# Designing a nanobody against HmuV

Our target is the hemin import ATP-binding protein HmuV from Mycobacteriales.

Target sequence: MGMRPDTTAAVQMRDVSVDRGDRRVLSEVSLRVEPGQLCAVLGPNGAGKSTLVGALSGTIALGAGSVELSGDDIAGLSPVQQARRRAVLPQEHVVGFSFTCREVVQMGRFPWNRTRRNSDDDAAVAAAMTECGVSEFSDRPFSTLSGGERARVALARVFAQETTVLVLDEPTAALDLQYQESVMELVRARVDAGAAALVIVHDLSLAASFADTTVMLDHGRVAAAGPPATTLTAQRVEQVYGVDVVAGVLDGQPVIVPRRRRN

Starting nanobody, numbered sequentially along the chain: QVQLVESGGGLVQPRGSLRLSCAASGFTVEIFVMSWYRQAPGKEREMVSTILGGSGKTNYSDSVKGRFTISRDNAKNTVYLHMNSLKPEDTAVYYCNAEDLAYFPWGQGTQVTVSS

Predicted starting complex, target first:
Amino acid sequence: MGMRPDTTAAVQMRDVSVDRGDRRVLSEVSLRVEPGQLCAVLGPNGAGKSTLVGALSGTIALGAGSVELSGDDIAGLSPVQQARRRAVLPQEHVVGFSFTCREVVQMGRFPWNRTRRNSDDDAAVAAAMTECGVSEFSDRPFSTLSGGERARVALARVFAQETTVLVLDEPTAALDLQYQESVMELVRARVDAGAAALVIVHDLSLAASFADTTVMLDHGRVAAAGPPATTLTAQRVEQVYGVDVVAGVLDGQPVIVPRRRRN
Amino acid sequence: QVQLVESGGGLVQPRGSLRLSCAASGFTVEIFVMSWYRQAPGKEREMVSTILGGSGKTNYSDSVKGRFTISRDNAKNTVYLHMNSLKPEDTAVYYCNAEDLAYFPWGQGTQVTVSS
Repeated sequence: MGMRPDTTAAVQMRDVSVDRGDRRVLSEVSLRVEPGQLCAVLGPNGAGKSTLVGALSGTIALGAGSVELSGDDIAGLSPVQQARRRAVLPQEHVVGFSFTCREVVQMGRFPWNRTRRNSDDDAAVAAAMTECGVSEFSDRPFSTLSGGERARVALARVFAQETTVLVLDEPTAALDLQYQESVMELVRARVDAGAAALVIVHDLSLAASFADTTVMLDHGRVAAAGPPATTLTAQRVEQVYGVDVVAGVLDGQPVIVPRRRRN
Repeated sequence: QVQLVESGGGLVQPRGSLRLSCAASGFTVEIFVMSWYRQAPGKEREMVSTILGGSGKTNYSDSVKGRFTISRDNAKNTVYLHMNSLKPEDTAVYYCNAEDLAYFPWGQGTQVTVSS
């Protein structure tokens, strides 16, 4: 199916630049994510990934360019209006340790306070918790959970917000294989149902397996963008990360690993 | 433009009281989850208290439960932390935050010092 000229992107960044003090952290960054698309954002530490999330989320001021959510420039939206369009899972989430998991998930309903959708809160929370497989933890304090369990509850909070755009900052970090797969499968399912997701990931093979499109950042600029097959090549990874890798297919699945021997 | 400004800190004797204020602009505190945090020298920032948007349900860390009260004044768009029975262990810089303003930078906070 080809690109339609008049379709509205779920996320559109246009020539976005961001300064932190006298240092340029993002330079002329453009990207586009369609409804039903998972975009993986990759790059070395310090490439500007967290600043990109903050710019897209409306919490970091732009030096230049624009950000749109479903066709609306976020500069014209209040924080609540932005939160009705996108939900953010930050890399570090500081939440009150004495709240139950149900209460943590319920925090995702905040954009719908003082709307008629407020009456749907219990159903939305319950559905998100069931979807993320965390209903059994409902009455447990969030602080008592393992890292993998906390990751799934935090994802349920994001899902309970019921937005068309998801912005996830390293949702699989520090998780074992089972939890990494489960988190990505949950995000993929939401995207397959029509959501758009922008996901910061470090694992190249994970990105290649789950993403429809990738954006590779290097020193605050887009070094490559497009389908994983064209962007996550051994040559590109070496250019951006400075690591010699082997890129191939194992049992029909993309694999990108460091090369241990040089020729 | 979103802004949070903490105030009301100071030097106080043990068992004394203070009221901290968090004045917000650019969004409505009634809708958002609002929290107070504190950071003592050499320690990690920790949550002290939270008030949920809409319902106004509150929660407290065990170290302050029964002594501190979080409240909000929607007409003034301000969140308060009423601190009673203060102890030297409560000495810290206190910050407010609106949860889900992802990556919103921490302000300068307001210093609370309880003399020993």

Every structure and effect we discuss is a computed prediction rather than a measurement, and real binding may differ.

## p.Asp100Gln and p.Ala102Ser

With the starting nanobody as our reference, we begin in CDR3, where p.Asp100Gln and p.Ala102Ser together give a large predicted loss. Asp100 rests against the target's Phe110, whereas glutamine only grazes it. Ala102 meets target Val88 and hydrogen-bonds through its backbone to target Thr59, but serine finds no stable partner. Next door, the binder's Tyr103 loses its bond to the backbone of target Gln91.

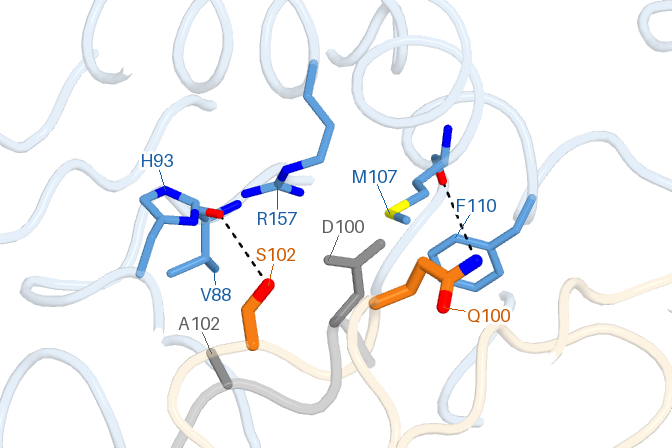
Here are p.Asp100Gln and p.Ala102Ser, with old side chains gray, new ones orange, and target residues, including Val88, Met107 and Phe110, blue. Here and below, any dashes link polar atoms that lie close in one sampled model; a bond that most other predictions lack is treated as absent in the text.

## p.Phe32Trp and p.Phe104Asp

Combining p.Phe32Trp in CDR1 with p.Phe104Asp in CDR3 is expected to reduce affinity. The larger ring at 32 keeps the target's Pro79 and Phe110 but lets go of Val80. Asp104 gains a salt bridge to target Arg20, yet CDR3 loses hydrogen bonds to target Thr59 and Gln91. Either change could be responsible.

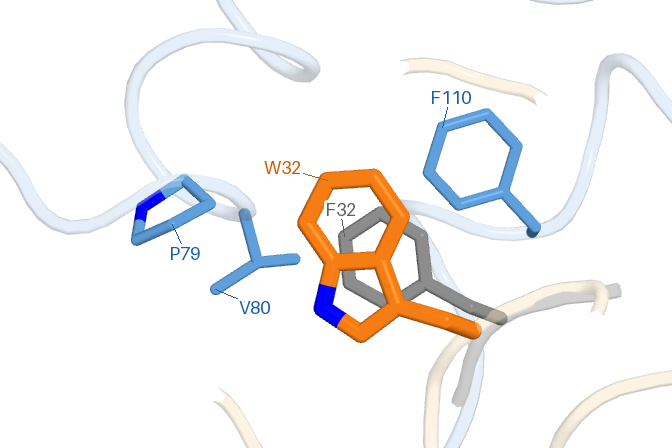
We see p.Phe32Trp beside target Pro79, Val80 and Phe110.

## p.Gly56Ser

In CDR2, p.Gly56Ser leaves predicted affinity essentially unchanged. Neither residue makes lasting contact with the target, so the added hydroxyl seems to have little to offer. We keep the reference.

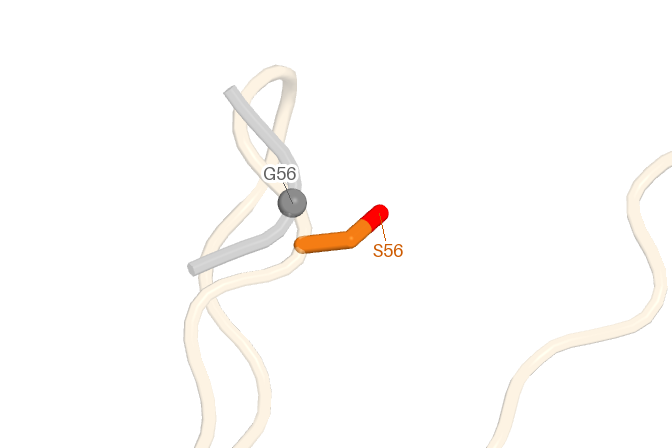
This is p.Gly56Ser, with no target residue near enough to draw.

## p.Ile31Met and p.Asp100Asn

For p.Ile31Met in CDR1 with p.Asp100Asn, the predicted effect is negative. Ile31 lies against target Phe110 and bonds through its backbone to target Asn113. Methionine touches the target's Val80 and Asn113 but makes neither original interaction. Asn100 still meets Phe110, so the contacts point toward position 31, although the pair cannot settle it.

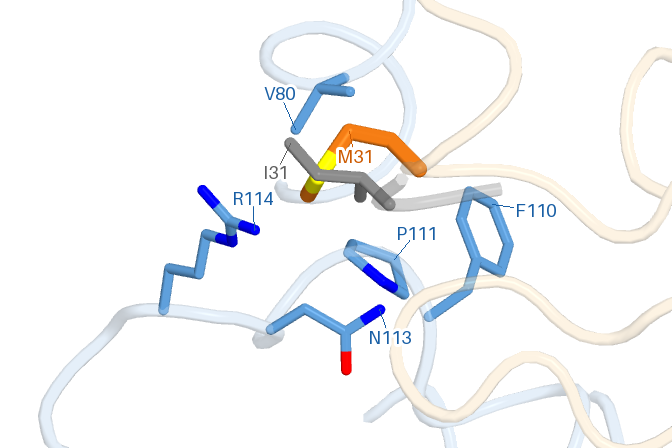
Target Val80, Phe110 and Asn113 appear around p.Ile31Met.

## p.Leu101Trp

On its own, p.Leu101Trp in CDR3 is predicted to weaken binding. Leucine hardly engages the target, while tryptophan reaches its Pro90 and Arg157. But look at the binder's neighboring residues: Ala102 loses its bond to target Thr59, and Tyr103 bonds there while losing target Gln91. Fitting the bulky ring probably disturbs the loop.

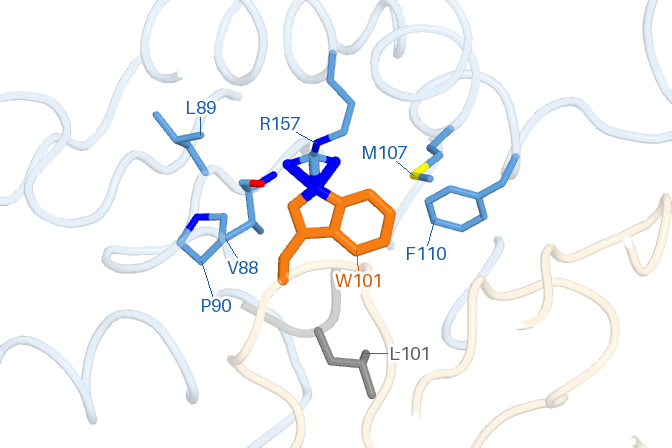
With the old binder laid onto the new pose, p.Leu101Trp appears near target Val88, Pro90 and Arg157.

## p.Asn59Ile and p.Asp100Arg

Now take p.Asn59Ile in CDR2 with p.Asp100Arg, a variant expected to reduce affinity sharply. The nanobody can no longer be placed reliably, so we have no new contacts to interpret. Isoleucine lacks the polar side chain of Asn59, which hydrogen-bonds to target Ser98, and arginine adds length and reverses the charge beside target Phe110. Both are plausible causes.

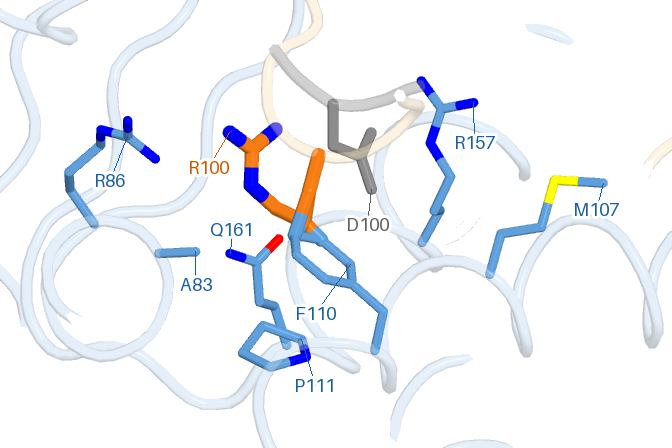
We view p.Asp100Arg with target Arg86, Met107, Phe110 and Arg157.

## p.Tyr103Ser

The CDR3 change p.Tyr103Ser brings a predicted loss. Tyrosine fits against the target's Val53, Gly54 and Pro90, and hydrogen-bonds to its Asp169 and the backbone of Gln91. Serine merely brushes target Gly54 and Thr59. It still has a hydroxyl, but apparently lacks the reach to use it.

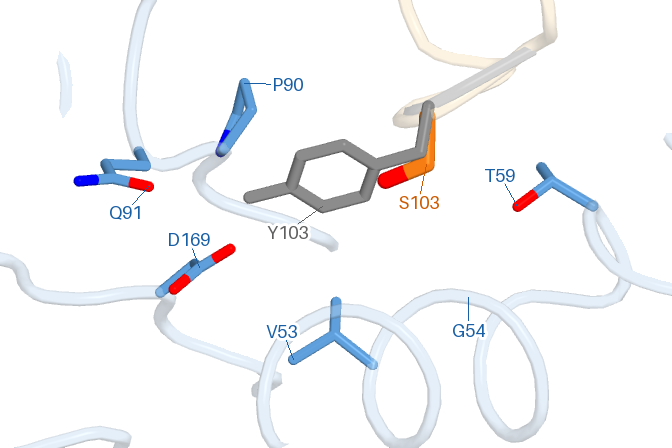
Here p.Tyr103Ser sits among target Val53, Gly54, Pro90, Gln91 and Asp169.

## p.Tyr103Gly

What about p.Tyr103Gly? The predicted effect is again negative. With no side chain, only a faint contact with target Thr59 remains, supporting the idea that tyrosine anchors this loop. Our reference is still the starting nanobody.

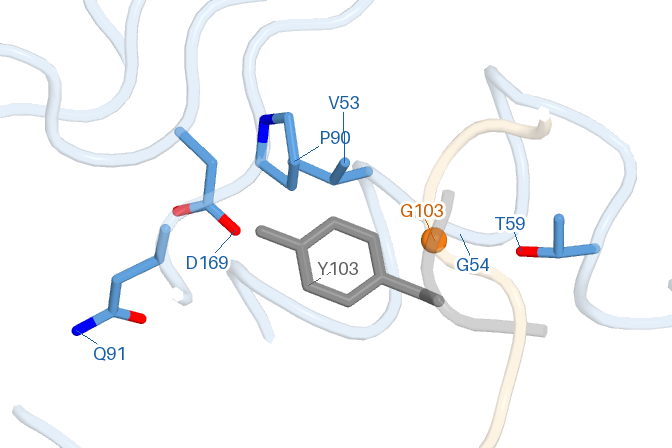
Target Val53, Thr59, Pro90 and Asp169 frame p.Tyr103Gly.

## p.Gly53Gln and p.Asn59Asp

Two CDR2 changes, p.Gly53Gln and p.Asn59Asp, are together expected to enhance affinity. Where glycine offers almost nothing, Gln53 reaches a target helix, bonding to the backbone of Gln106 and leaning on Phe110. Asp59 keeps the bonds to target Ser98 and adds others to the backbone of Phe97 and Phe99, plausibly because a carboxylate suits a loop's exposed amides. The binder's Ile31 loses target Phe110, and Ala102 its bond to target Thr59. We cannot divide the credit, and both changes enter the new reference.

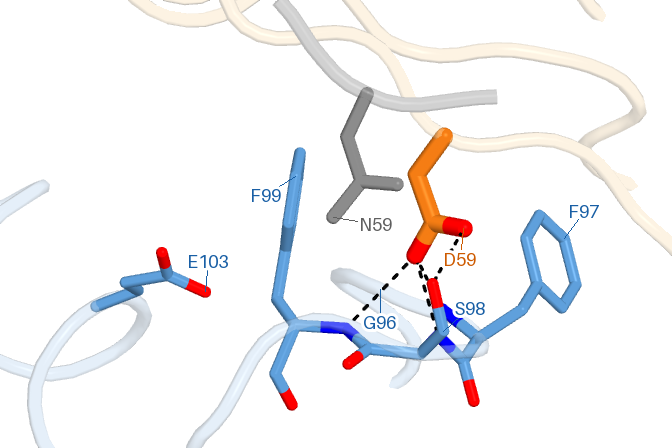
We see p.Asn59Asp alongside target Phe97, Ser98 and Phe99.

## p.Leu101Phe and p.Tyr103Phe

With p.Leu101Phe and p.Tyr103Phe, the predicted effect is about neutral. Phe103 gives up tyrosine's packing and its bond to target Asp169. Meanwhile, Phe101 settles against the target's Pro90, Val95 and Arg157, and binder Ala102 and Phe104 pick up target Val88 and Pro79, respectively. These gains may offset the losses. The reference stays.

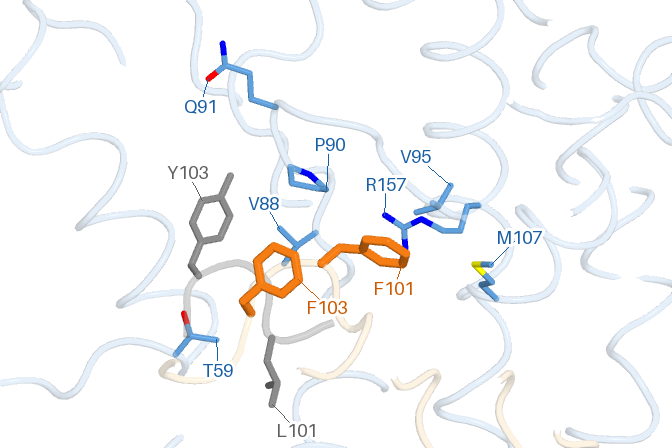
Both p.Leu101Phe and p.Tyr103Phe appear with target Thr59, Pro90, Val95 and Arg157.

## p.Thr58Trp

Back in CDR2, p.Thr58Trp is predicted to strengthen binding. The contacts do not really explain why, since both residues only skim target Phe99. Nearby, binder Thr50 gains contact with target Phe97, while Asp59 loses some of its hold on target Phe97 and Ser98. We carry Trp58 forward in the reference.

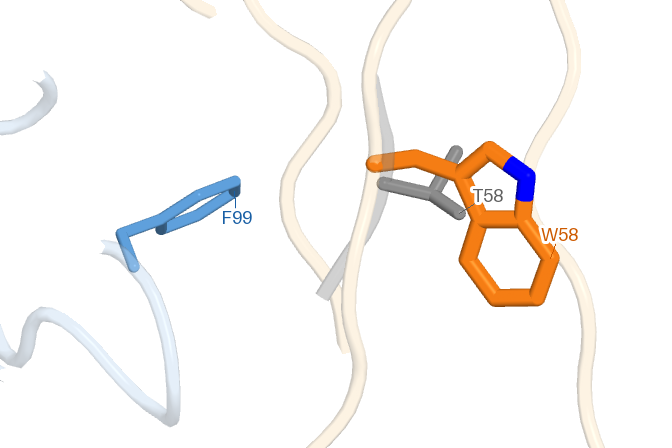
This is p.Thr58Trp beside target Phe99.

## p.Asp100Gln and p.Ala102Ser on the current reference

We return to p.Asp100Gln and p.Ala102Ser, and this time they give a predicted gain. Position 100 trades a salt bridge with target Arg86 for a hydrogen bond to the backbone of target Met107, staying against Phe110. Position 102 leaves the target's Pro90 for Val88 and recovers the backbone bond to Thr59. Binder Gln53 also bonds to the Met107 backbone, although CDR1 loses contact with target Pro79.

So the same pair has opposite predicted effects in two backgrounds. Only CDR2 differs between them, and perhaps it seats the nanobody so that glutamine can reach the helix. This variant becomes the reference.

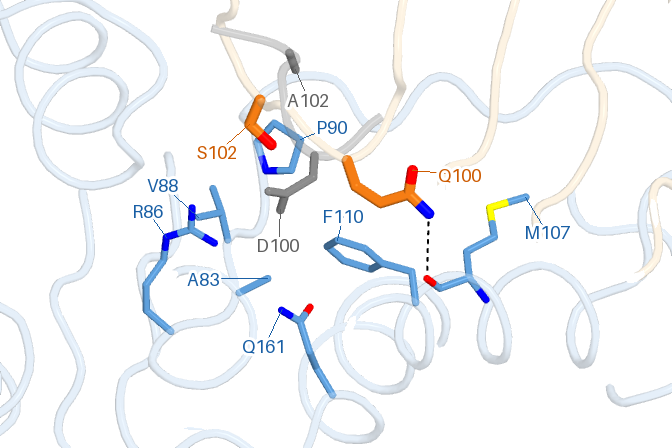
Target Arg86, Val88, Met107 and Phe110 surround p.Asp100Gln and p.Ala102Ser.

## p.Glu30Trp and p.Gln100Phe

Pairing p.Glu30Trp in CDR1 with p.Gln100Phe is predicted to weaken binding greatly. Trp30 lies against target Arg114 but cannot replace glutamate's salt bridge to it. Phe100 touches the target's His93, Val95, Met107 and Arg157, without glutamine's hydrogen bond, and binder Phe32 loses target Val80 and Phe110. Added aromatic surface seems a poor substitute for matched polar partners here.

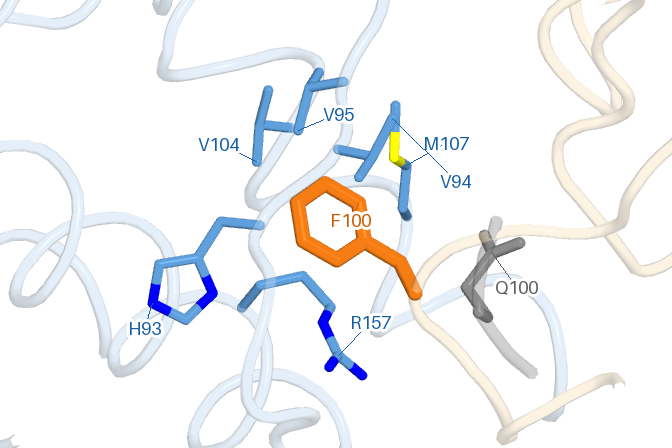
We see p.Gln100Phe near target His93, Val95, Met107 and Arg157, with the old binder overlaid on the new pose.

## p.Ile31Pro

The single change p.Ile31Pro is expected to reduce affinity. Proline sits more firmly on target Phe110 than isoleucine now does, but binder Met47 loses target Val94, and Gln53 its bond to target Met107. Proline's rigid backbone may alter how the whole nanobody sits.

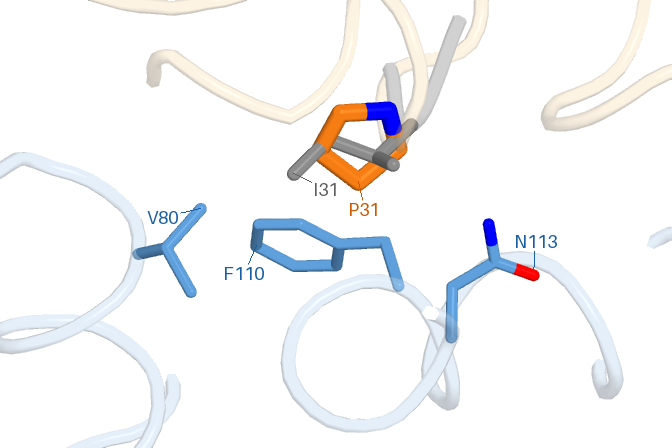
Here p.Ile31Pro appears with target Val80, Phe110 and Asn113.

## p.Phe32Leu and p.Ser102Trp

For p.Phe32Leu with p.Ser102Trp, the predicted effect is strongly negative. Leu32 loses target Val80 and scarcely reaches Phe110. Trp102 meets the target's Ala83 in place of Thr59 and Val88. The nanobody shifts, and its Gln53 loses its bonds to the target helix. Too little bulk at 32, too much at 102, or both could be the cause.

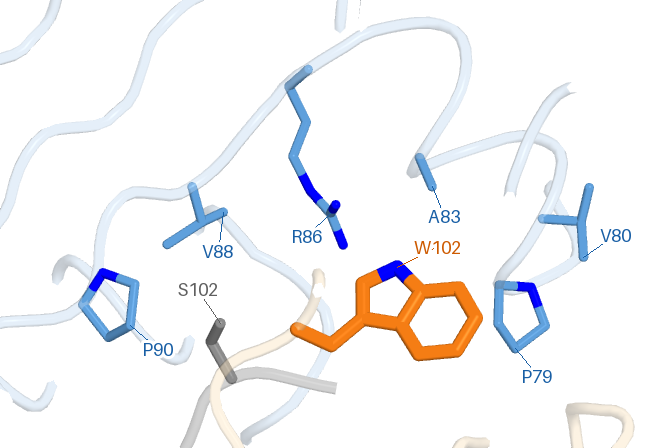
Target Val80, Ala83, Arg86 and Val88 are drawn around p.Ser102Trp.

## The changes carried forward

Our best design carries p.Gly53Gln, p.Thr58Trp, p.Asn59Asp, p.Asp100Gln and p.Ala102Ser. It shows a large predicted gain over the start, with a confidently modelled interface.

Final sequence: QVQLVESGGGLVQPRGSLRLSCAASGFTVEIFVMSWYRQAPGKEREMVSTILQGSGKWDYSDSVKGRFTISRDNAKNTVYLHMNSLKPEDTAVYYCNAEQLSYFPWGQGTQVTVSS

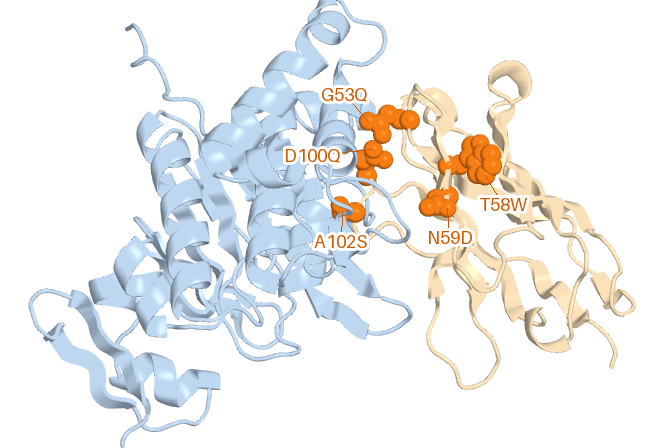
The whole complex shows the target in pale blue and the binder in pale orange, with side chains that differ from the start as orange spheres.

So what does HmuV want from a binder? The predictions favor hydrophobic packing combined with polar groups that reach the target's backbone. In CDR2, they favor Gln53 against the target helix at Gln106 and Met107, together with Asp59 at the target loop around Ser98, and, for unclear reasons, Trp58. With those in place, they also favor Gln100 paired with a small serine at 102.

Around these, the favored design keeps Tyr103, whose ring and hydroxyl suit target Pro90 and Asp169, and Phe32 on target Val80 and Phe110. The binder's Glu30 and Lys57 supply opposite charges for target Arg114 and Glu103, respectively.

The predictions disfavor tiny residues at binder position 103, tryptophan at 101 and proline at 31. Less certainly, because the changes come in pairs, they discourage replacing Glu30 or Phe32, and placing isoleucine at 59, arginine or phenylalanine at 100, or tryptophan at 102.